Interviewer: The target is UPF0102 protein A3F87_01525, from unclassified Candidatus Omnitrophota: MGNKELGDLGEKHAARSLVLKGYSLLARKFRCRFGEIDIIALDKGTLVFIEVRSRSDEEYGLPYETINHRKRQHIRRVATAFQMKYGLLDHDSRFDCVSVIFDKNGNLKDMELIKDAFWS

The starting binder is a nanobody: EVQLVESGGGLVQPGGSLRLSCAASGFTFSDYNMAWFRQAPGKEREFVAESFFSGAVLYGASVVGRFTMSRDDSKNTVYLQMNSLRAEDTAVYYCAAKDYIDSEGDYDYWGQGTLVTVSS

The two are predicted to dock like this:
Amino acid sequence: MGNKELGDLGEKHAARSLVLKGYSLLARKFRCRFGEIDIIALDKGTLVFIEVRSRSDEEYGLPYETINHRKRQHIRRVATAFQMKYGLLDHDSRFDCVSVIFDKNGNLKDMELIKDAFWS
Amino acid sequence: EVQLVESGGGLVQPGGSLRLSCAASGFTFSDYNMAWFRQAPGKEREFVAESFFSGAVLYGASVVGRFTMSRDDSKNTVYLQMNSLRAEDTAVYYCAAKDYIDSEGDYDYWGQGTLVTVSS
Repeated sequence: MGNKELGDLGEKHAARSLVLKGYSLLARKFRCRFGEIDIIALDKGTLVFIEVRSRSDEEYGLPYETINHRKRQHIRRVATAFQMKYGLLDHDSRFDCVSVIFDKNGNLKDMELIKDAFWS
Repeated sequence: EVQLVESGGGLVQPGGSLRLSCAASGFTFSDYNMAWFRQAPGKEREFVAESFFSGAVLYGASVVGRFTMSRDDSKNTVYLQMNSLRAEDTAVYYCAAKDYIDSEGDYDYWGQGTLVTVSS
């Protein structure tokens, strides 16, 4: 299974899990010139920008600790573009991460939601 | 041919209410996020509300708590209930539509607008 296919599958699982946890999805794969955000949603009125990290269990590392500084800068710029589009720069917002782990056959093995994941 | 036709605008006193409608045709309505924008003379267009494919609704800060957006997929129509109207709500109100899969760029379709005048 290729990396793109694994990432797409992980995003689908993450989207479903977020809905079951009470999130209301606003966008998937929101893109601008600075990059993309995998999922944008509302969680009890808070605007949430969500990065999905998909892996096989042989490649598993620390989920949100591997999001490097450059990637975080790009995600913040894309989030700002979304907020500017809707006039929401002062709206309560946060960044979450969903870690999705698959076995060799592509079956879901584990999934974890980390709220406020951009602390380091 | 895609059409978005707004109606329900008019003259109203401060504190009053109006209900706007936007009838859509020419596309699969359930595949689109539907939005309201407004533009007062000499001002930039301002986001008012958007009804997302998920059922979530996002409101602009200047109207939250006073305006309610709803959609009726059986009639291909969105509504904007505007309560506690103020002079600064005077504007031409536009309906807009965007395919929920395409996360980039401007809205695909715009209506011609309906005028709301709130006399002080």

Where do they meet?

Designer: On a target surface combining strand residues, including Leu25, Leu26, Phe30 and Arg31, with a helix bearing Lys85 and Tyr86. The binder's CDR2 loop covers the leucines and Tyr86, which its framework Phe47 also touches. CDR3 reaches target residues Lys29 to Arg31, and Lys85. Numbering is sequential along each chain. All structures and outcomes here are computed, and none has been measured.

Interviewer: How does the binder fare with Phe52→Val and Leu58→Phe?

Designer: Phe52 rests against the target's Leu26 and Tyr86, and Leu58 against its Tyr86 and Leu88. The variant ranks lower than the parent sequence, meaning the best design so far, and has no reliable placement. Valine may be too short to replace the ring, though either substitution could be responsible.

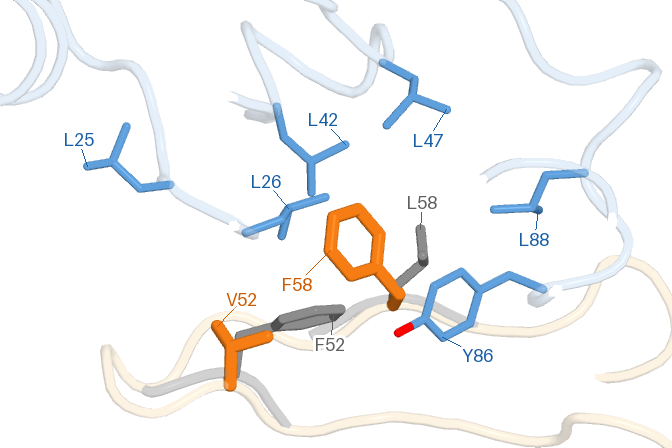
Phe52→Val and Leu58→Phe laid onto the earlier pose near target Leu26, Tyr86 and Leu88, with old side chains gray, new ones orange and target residues blue. Dashes in these pictures mark polar contacts in a single prediction; the description keeps to bonds found in a majority of the models.

Interviewer: What about Glu50→Ser with Leu58→Asp?

Designer: Glu50 hydrogen-bonds to target Tyr86, which Leu58 also touches. The pair is expected to reduce affinity, and its contacts are uncertain. Serine probably cannot reach as far, while aspartate would put a charge against a hydrophobic patch.

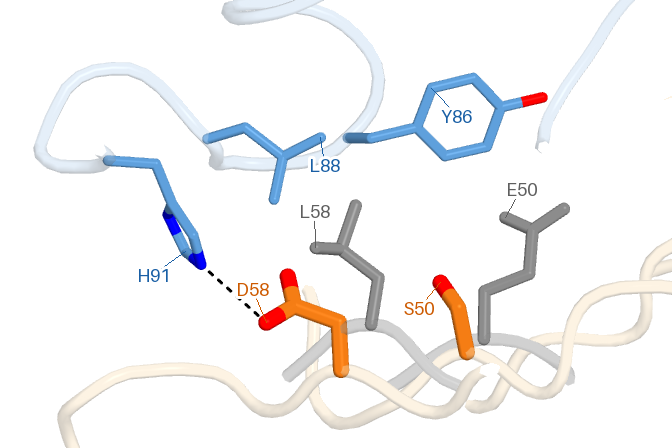
Glu50→Ser and Leu58→Asp beside target Tyr86, Leu88 and His91.

Interviewer: And Leu58→Tyr alone?

Designer: This replaces the leucine lying against target Tyr86 and Leu88, and it underperforms in silico. No dependable pose emerges, but tyrosine's extra length and polar hydroxyl may fit that patch poorly.

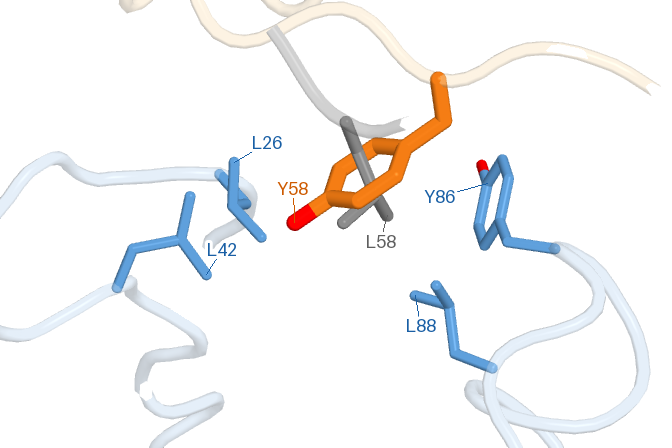
Leu58→Tyr among target Leu26, Leu42, Tyr86 and Leu88.

Interviewer: What happens with Tyr100→Ser in CDR3?

Designer: Tyr100 has no consistent contact with the target. The variant ranks higher and becomes the parent sequence. Serine makes no steady contact either, although binder Phe53 now touches target Leu26. The contacts don't directly explain the gain; perhaps a smaller residue lets the loop settle differently.

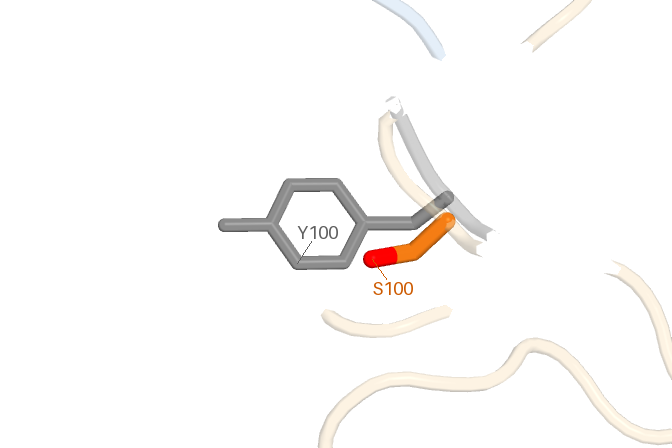
Tyr100→Ser, with no target residue close enough to be drawn.

Interviewer: How about Ser54→Met with Tyr107→Asp?

Designer: Ser54 touches target Leu25 and hydrogen-bonds to its backbone, while Tyr107 lies against target Lys85. The result is a large predicted loss, with the pose unresolved. Methionine lacks the bonding hydroxyl, and aspartate, despite a charge that complements lysine, may not replace the ring's packing.

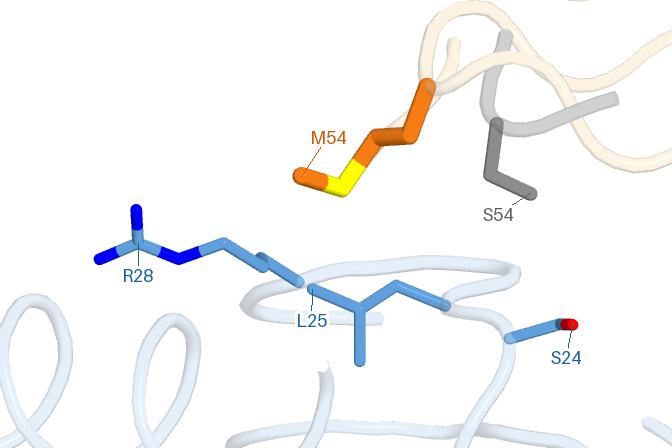
Ser54→Met near target Ser24, Leu25 and Arg28.

Interviewer: And Phe52→Thr with Ser54→Tyr?

Designer: Phe52 spans target Leu26 and Tyr86, beside Ser54's bond to the Leu25 backbone. This variant is strongly disfavored by the calculation and cannot be placed reliably. Threonine may leave a gap, and tyrosine may be too long to make serine's bond.

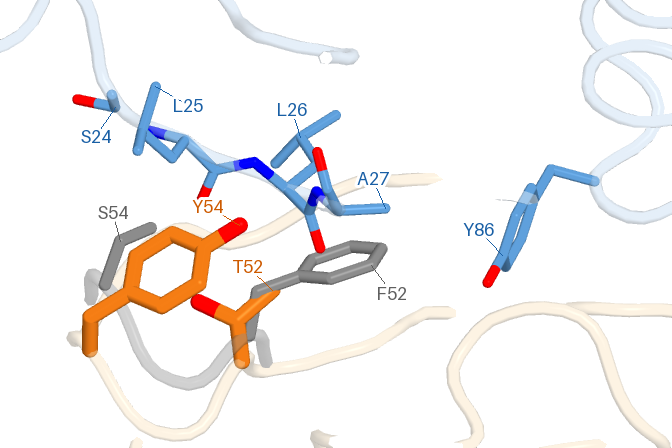
Phe52→Thr and Ser54→Tyr laid onto the earlier pose near target Leu25, Leu26 and Tyr86.

Interviewer: What does Phe52→Met do by itself?

Designer: It changes only the ring touching target Leu26 and Tyr86, and the variant ranks far lower. Its contacts are unclear. Since methionine is also hydrophobic, the site probably needs phenylalanine's flat, rigid shape as well as its nonpolar surface.

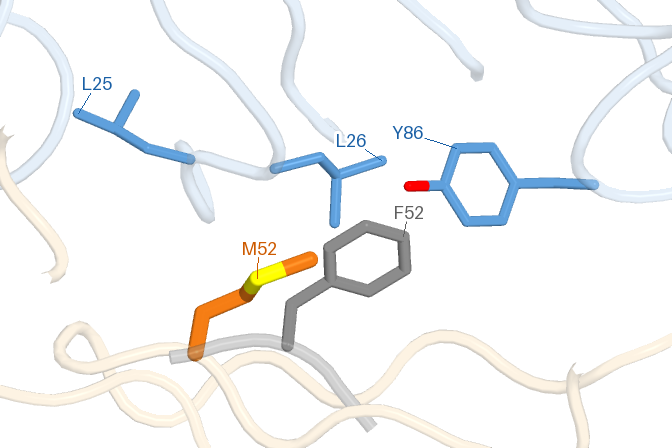
Phe52→Met beside target Leu25, Leu26 and Tyr86.

Interviewer: What of Asn33→Glu with Ser103→Trp?

Designer: Asn33, in CDR1, has no steady target partner. Ser103 hydrogen-bonds to the target backbone at Lys29 and Arg31 and touches Phe30. The pair is expected to reduce affinity sharply and yields no trustworthy pose. Tryptophan could crowd that close approach, though glutamate's charge may contribute too.

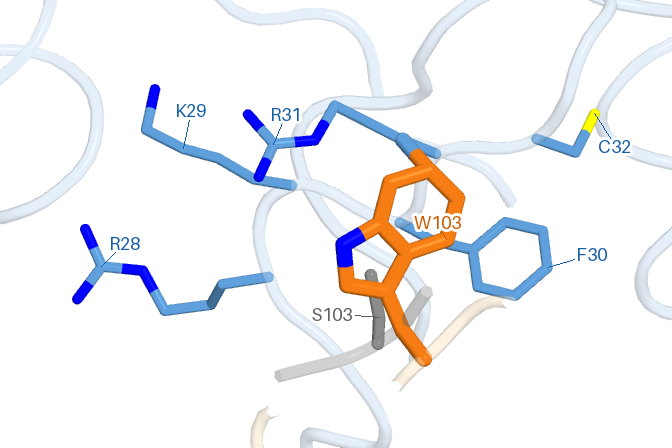
Ser103→Trp along target Arg28 to Cys32.

Interviewer: And Leu58→Phe with Gly105→Leu?

Designer: In this parent sequence, Leu58 touches target Leu26, Leu42, Phe82, Tyr86 and Leu88, while Gly105 has no lasting contact. The variant outperforms it in silico by a wide margin, and both substitutions carry forward.

Phe58 keeps those neighbors except Leu42. Leu105 settles against target Phe30, Ala81 and Lys85, and its backbone hydrogen-bonds to Lys85. Elsewhere, binder Asn33 bonds to the target's Leu26 backbone, Ser54 bonds to its Ser24, and Phe52 reaches its Phe82, while Ser103's side chain loses the bond to the Arg31 backbone. Leucine plausibly fills a hydrophobic space between strand and helix, but neither substitution is tried alone, so the credit cannot be divided.

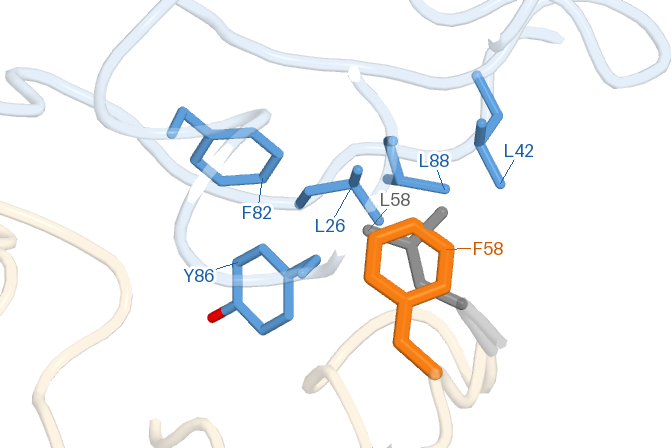
Leu58→Phe among target Leu26, Leu42, Phe82, Tyr86 and Leu88.

Interviewer: How do Glu50→Gly and Ser100→Asn compare?

Designer: Glu50 now forms a salt bridge with target Lys85 besides bonding to Tyr86, and Ser100 pairs backbone to backbone with target Arg28. Replacing them brings a large predicted loss and leaves the placement uncertain. Glycine removes the side chain behind Glu50's contacts, and asparagine might disturb the loop.

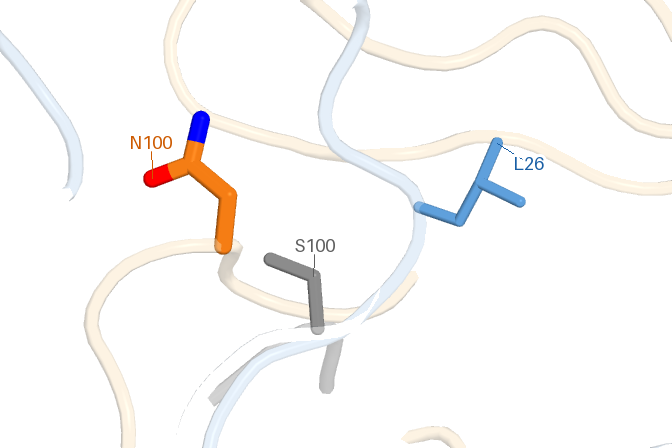
Ser100→Asn near target Leu26.

Interviewer: What about Phe52→Leu with Ile101→Glu?

Designer: Phe52 sits against target Leu26, Phe82 and Tyr86, and Ile101 against target Arg28. The variant ranks far lower, with no clear pose. Glutamate might attract arginine, but any such benefit apparently fails to offset losing the ring, isoleucine's packing or both.

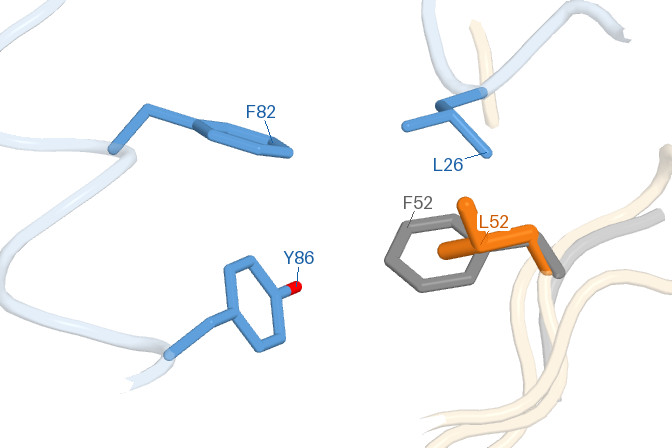
Phe52→Leu laid onto the earlier pose beside target Leu26, Phe82 and Tyr86.

Interviewer: And Ser100→Asp with Ser103→Lys?

Designer: Both serines bond through their backbones to the target's backbone, Ser100 at Arg28 and Ser103 at Lys29 and Arg31. The calculation strongly disfavors the pair and leaves its contacts undefined. Larger, charged side chains may upset that pairing, and lysine would approach an already positive stretch.

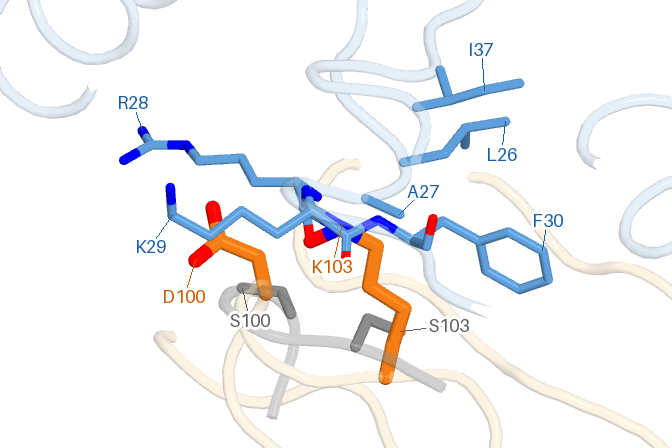
Ser100→Asp and Ser103→Lys near target Arg28, Lys29 and Phe30.

Interviewer: What happens with Lys98→Gln and Glu104→Thr?

Designer: Binder Lys98 sits near target Lys85, a like charge, and Glu104 only grazes target Phe30 and Arg31. The pair is expected to enhance affinity and enters the parent sequence. Gln98 brushes Lys85, and Thr104's backbone hydrogen-bonds to it. Binder Leu105 loses its own bond to that lysine, Ser103 its bond to target Lys29, and Phe52 its contact with target Phe82. Relief of repulsion is a plausible reason, though threonine may also help.

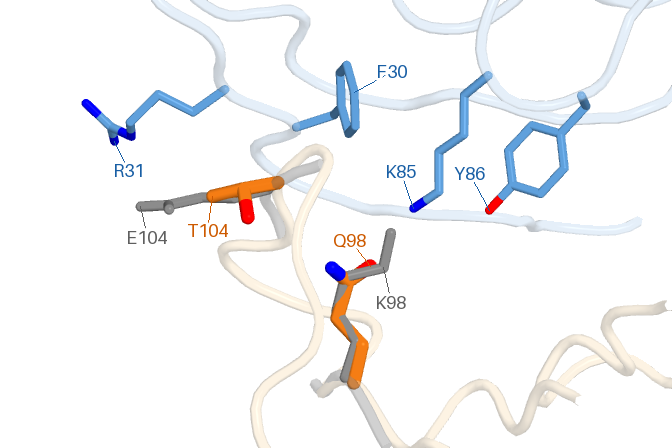
Lys98→Gln and Glu104→Thr near target Phe30, Arg31, Lys85 and Tyr86.

Interviewer: How about Glu50→Tyr with Phe58→Ala?

Designer: Glu50 bonds to target Tyr86, and Phe58 covers target Leu26, Leu42, Phe82, Tyr86 and Leu88. This variant underperforms heavily in silico, without a settled pose. Alanine probably leaves the patch uncovered, while tyrosine may crowd Tyr86.

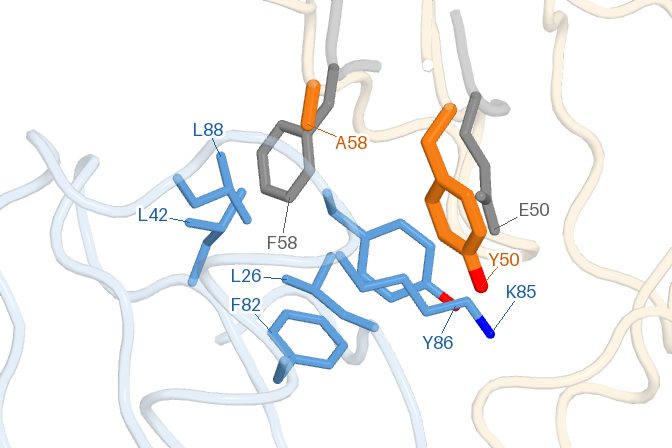
Glu50→Tyr and Phe58→Ala near target Leu26, Phe82, Tyr86 and Leu88.

Interviewer: And Glu50→Phe with Ser103→Ala?

Designer: Glu50 has that same bond to target Tyr86, and Ser103's backbone pairs with that of target Arg31. The predicted loss is large, and the geometry is uncertain. Phenylalanine cannot make glutamate's hydrogen bond. Alanine could in principle keep a backbone bond, but losing the hydroxyl may still matter.

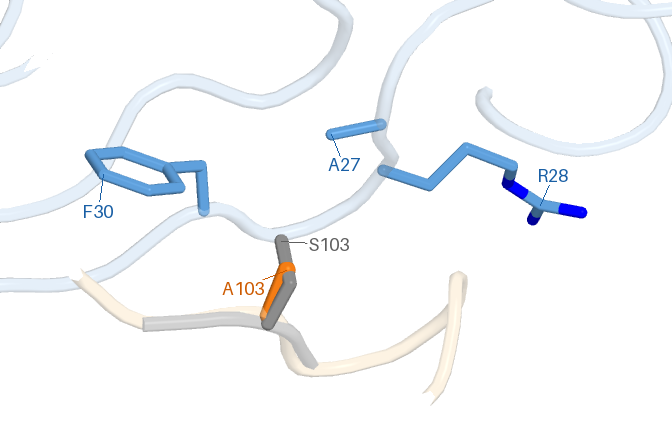
Ser103→Ala near target Ala27, Arg28 and Phe30.

Interviewer: What of Ser54→Gly with Thr104→Val?

Designer: Ser54 nestles against target Ser24 and Leu25, bonding to the former and to the latter's backbone. Thr104's backbone bonds to target Lys85. The variant ranks lower. Gly54 still bonds to Ser24 and Leu25 through its backbone, while Val104 only skims target Phe30, Arg31 and Lys85, and binder Leu105 regains its Lys85 bond. Glycine's flexibility or the loss of either hydroxyl could explain the decline.

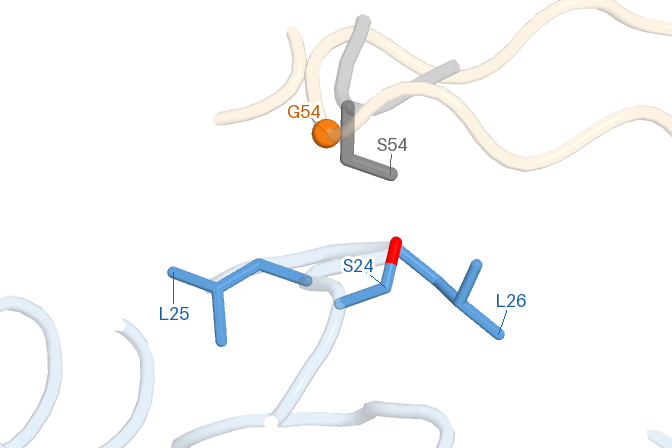
Ser54→Gly beside target Ser24, Leu25 and Leu26.

Interviewer: And Ser54→Phe alone?

Designer: It replaces the serine bonded to target Ser24 and Leu25, and is expected to reduce affinity. The ring lies against target Val19 and Leu25, but the hydrogen bonds disappear. The new packing seems worth less than the polar contacts it displaces.

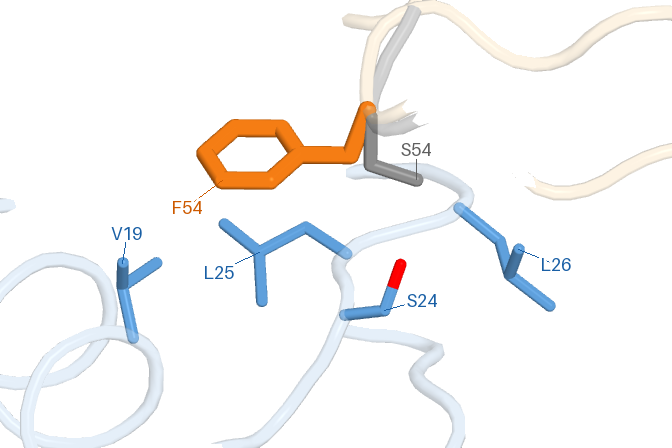
Ser54→Phe near target Val19, Ser24, Leu25 and Leu26.

Interviewer: Which design ranks highest overall?

Designer: The one carrying Leu58→Phe, Lys98→Gln, Tyr100→Ser, Glu104→Thr and Gly105→Leu. It ranks far above the start, with a confidently predicted interface: EVQLVESGGGLVQPGGSLRLSCAASGFTFSDYNMAWFRQAPGKEREFVAESFFSGAVFYGASVVGRFTMSRDDSKNTVYLQMNSLRAEDTAVYYCAAQDSIDSTLDYDYWGQGTLVTVSS

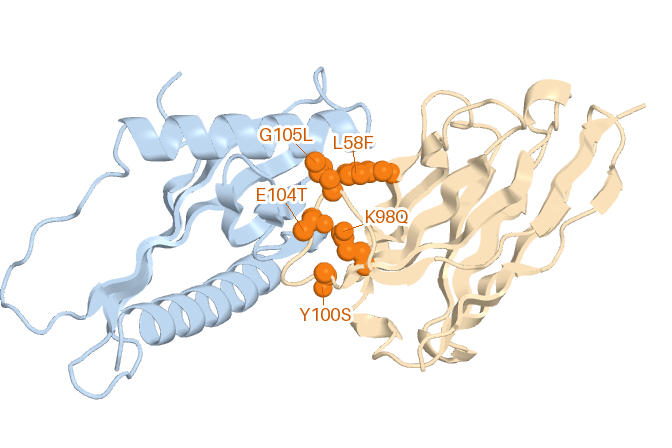
The final complex, with the target pale blue, the binder pale orange and side chains that differ from the start as orange spheres.

Interviewer: So what does this target want from a binder?

Designer: The predictions favor hydrophobic cover around target Leu26 and Tyr86, supplied by binder Phe47, Phe52, Phe53 and Phe58. Beside those rings they favor polar residues: Glu50 for target Tyr86, Asn33 for the target's Leu26 backbone, and a small Ser54 for its Ser24 and Leu25.

In CDR3, the favored design bonds backbone to backbone with target Arg28 and Arg31 through Ser100, Asp102 and Ser103. Its hydrophobic Leu105 meets target Phe30, Cys32, Ala81 and Lys85, while neutral Gln98, Thr104 and Tyr107 sit around that lysine.

The clearest things to avoid, from single substitutions, are methionine at binder position 52, phenylalanine at 54 and tyrosine at 58. Paired substitutions argue, less decisively, against replacing Glu50, putting bulky or charged residues at 100 and 103, or leaving a positive charge beside the target's Lys85.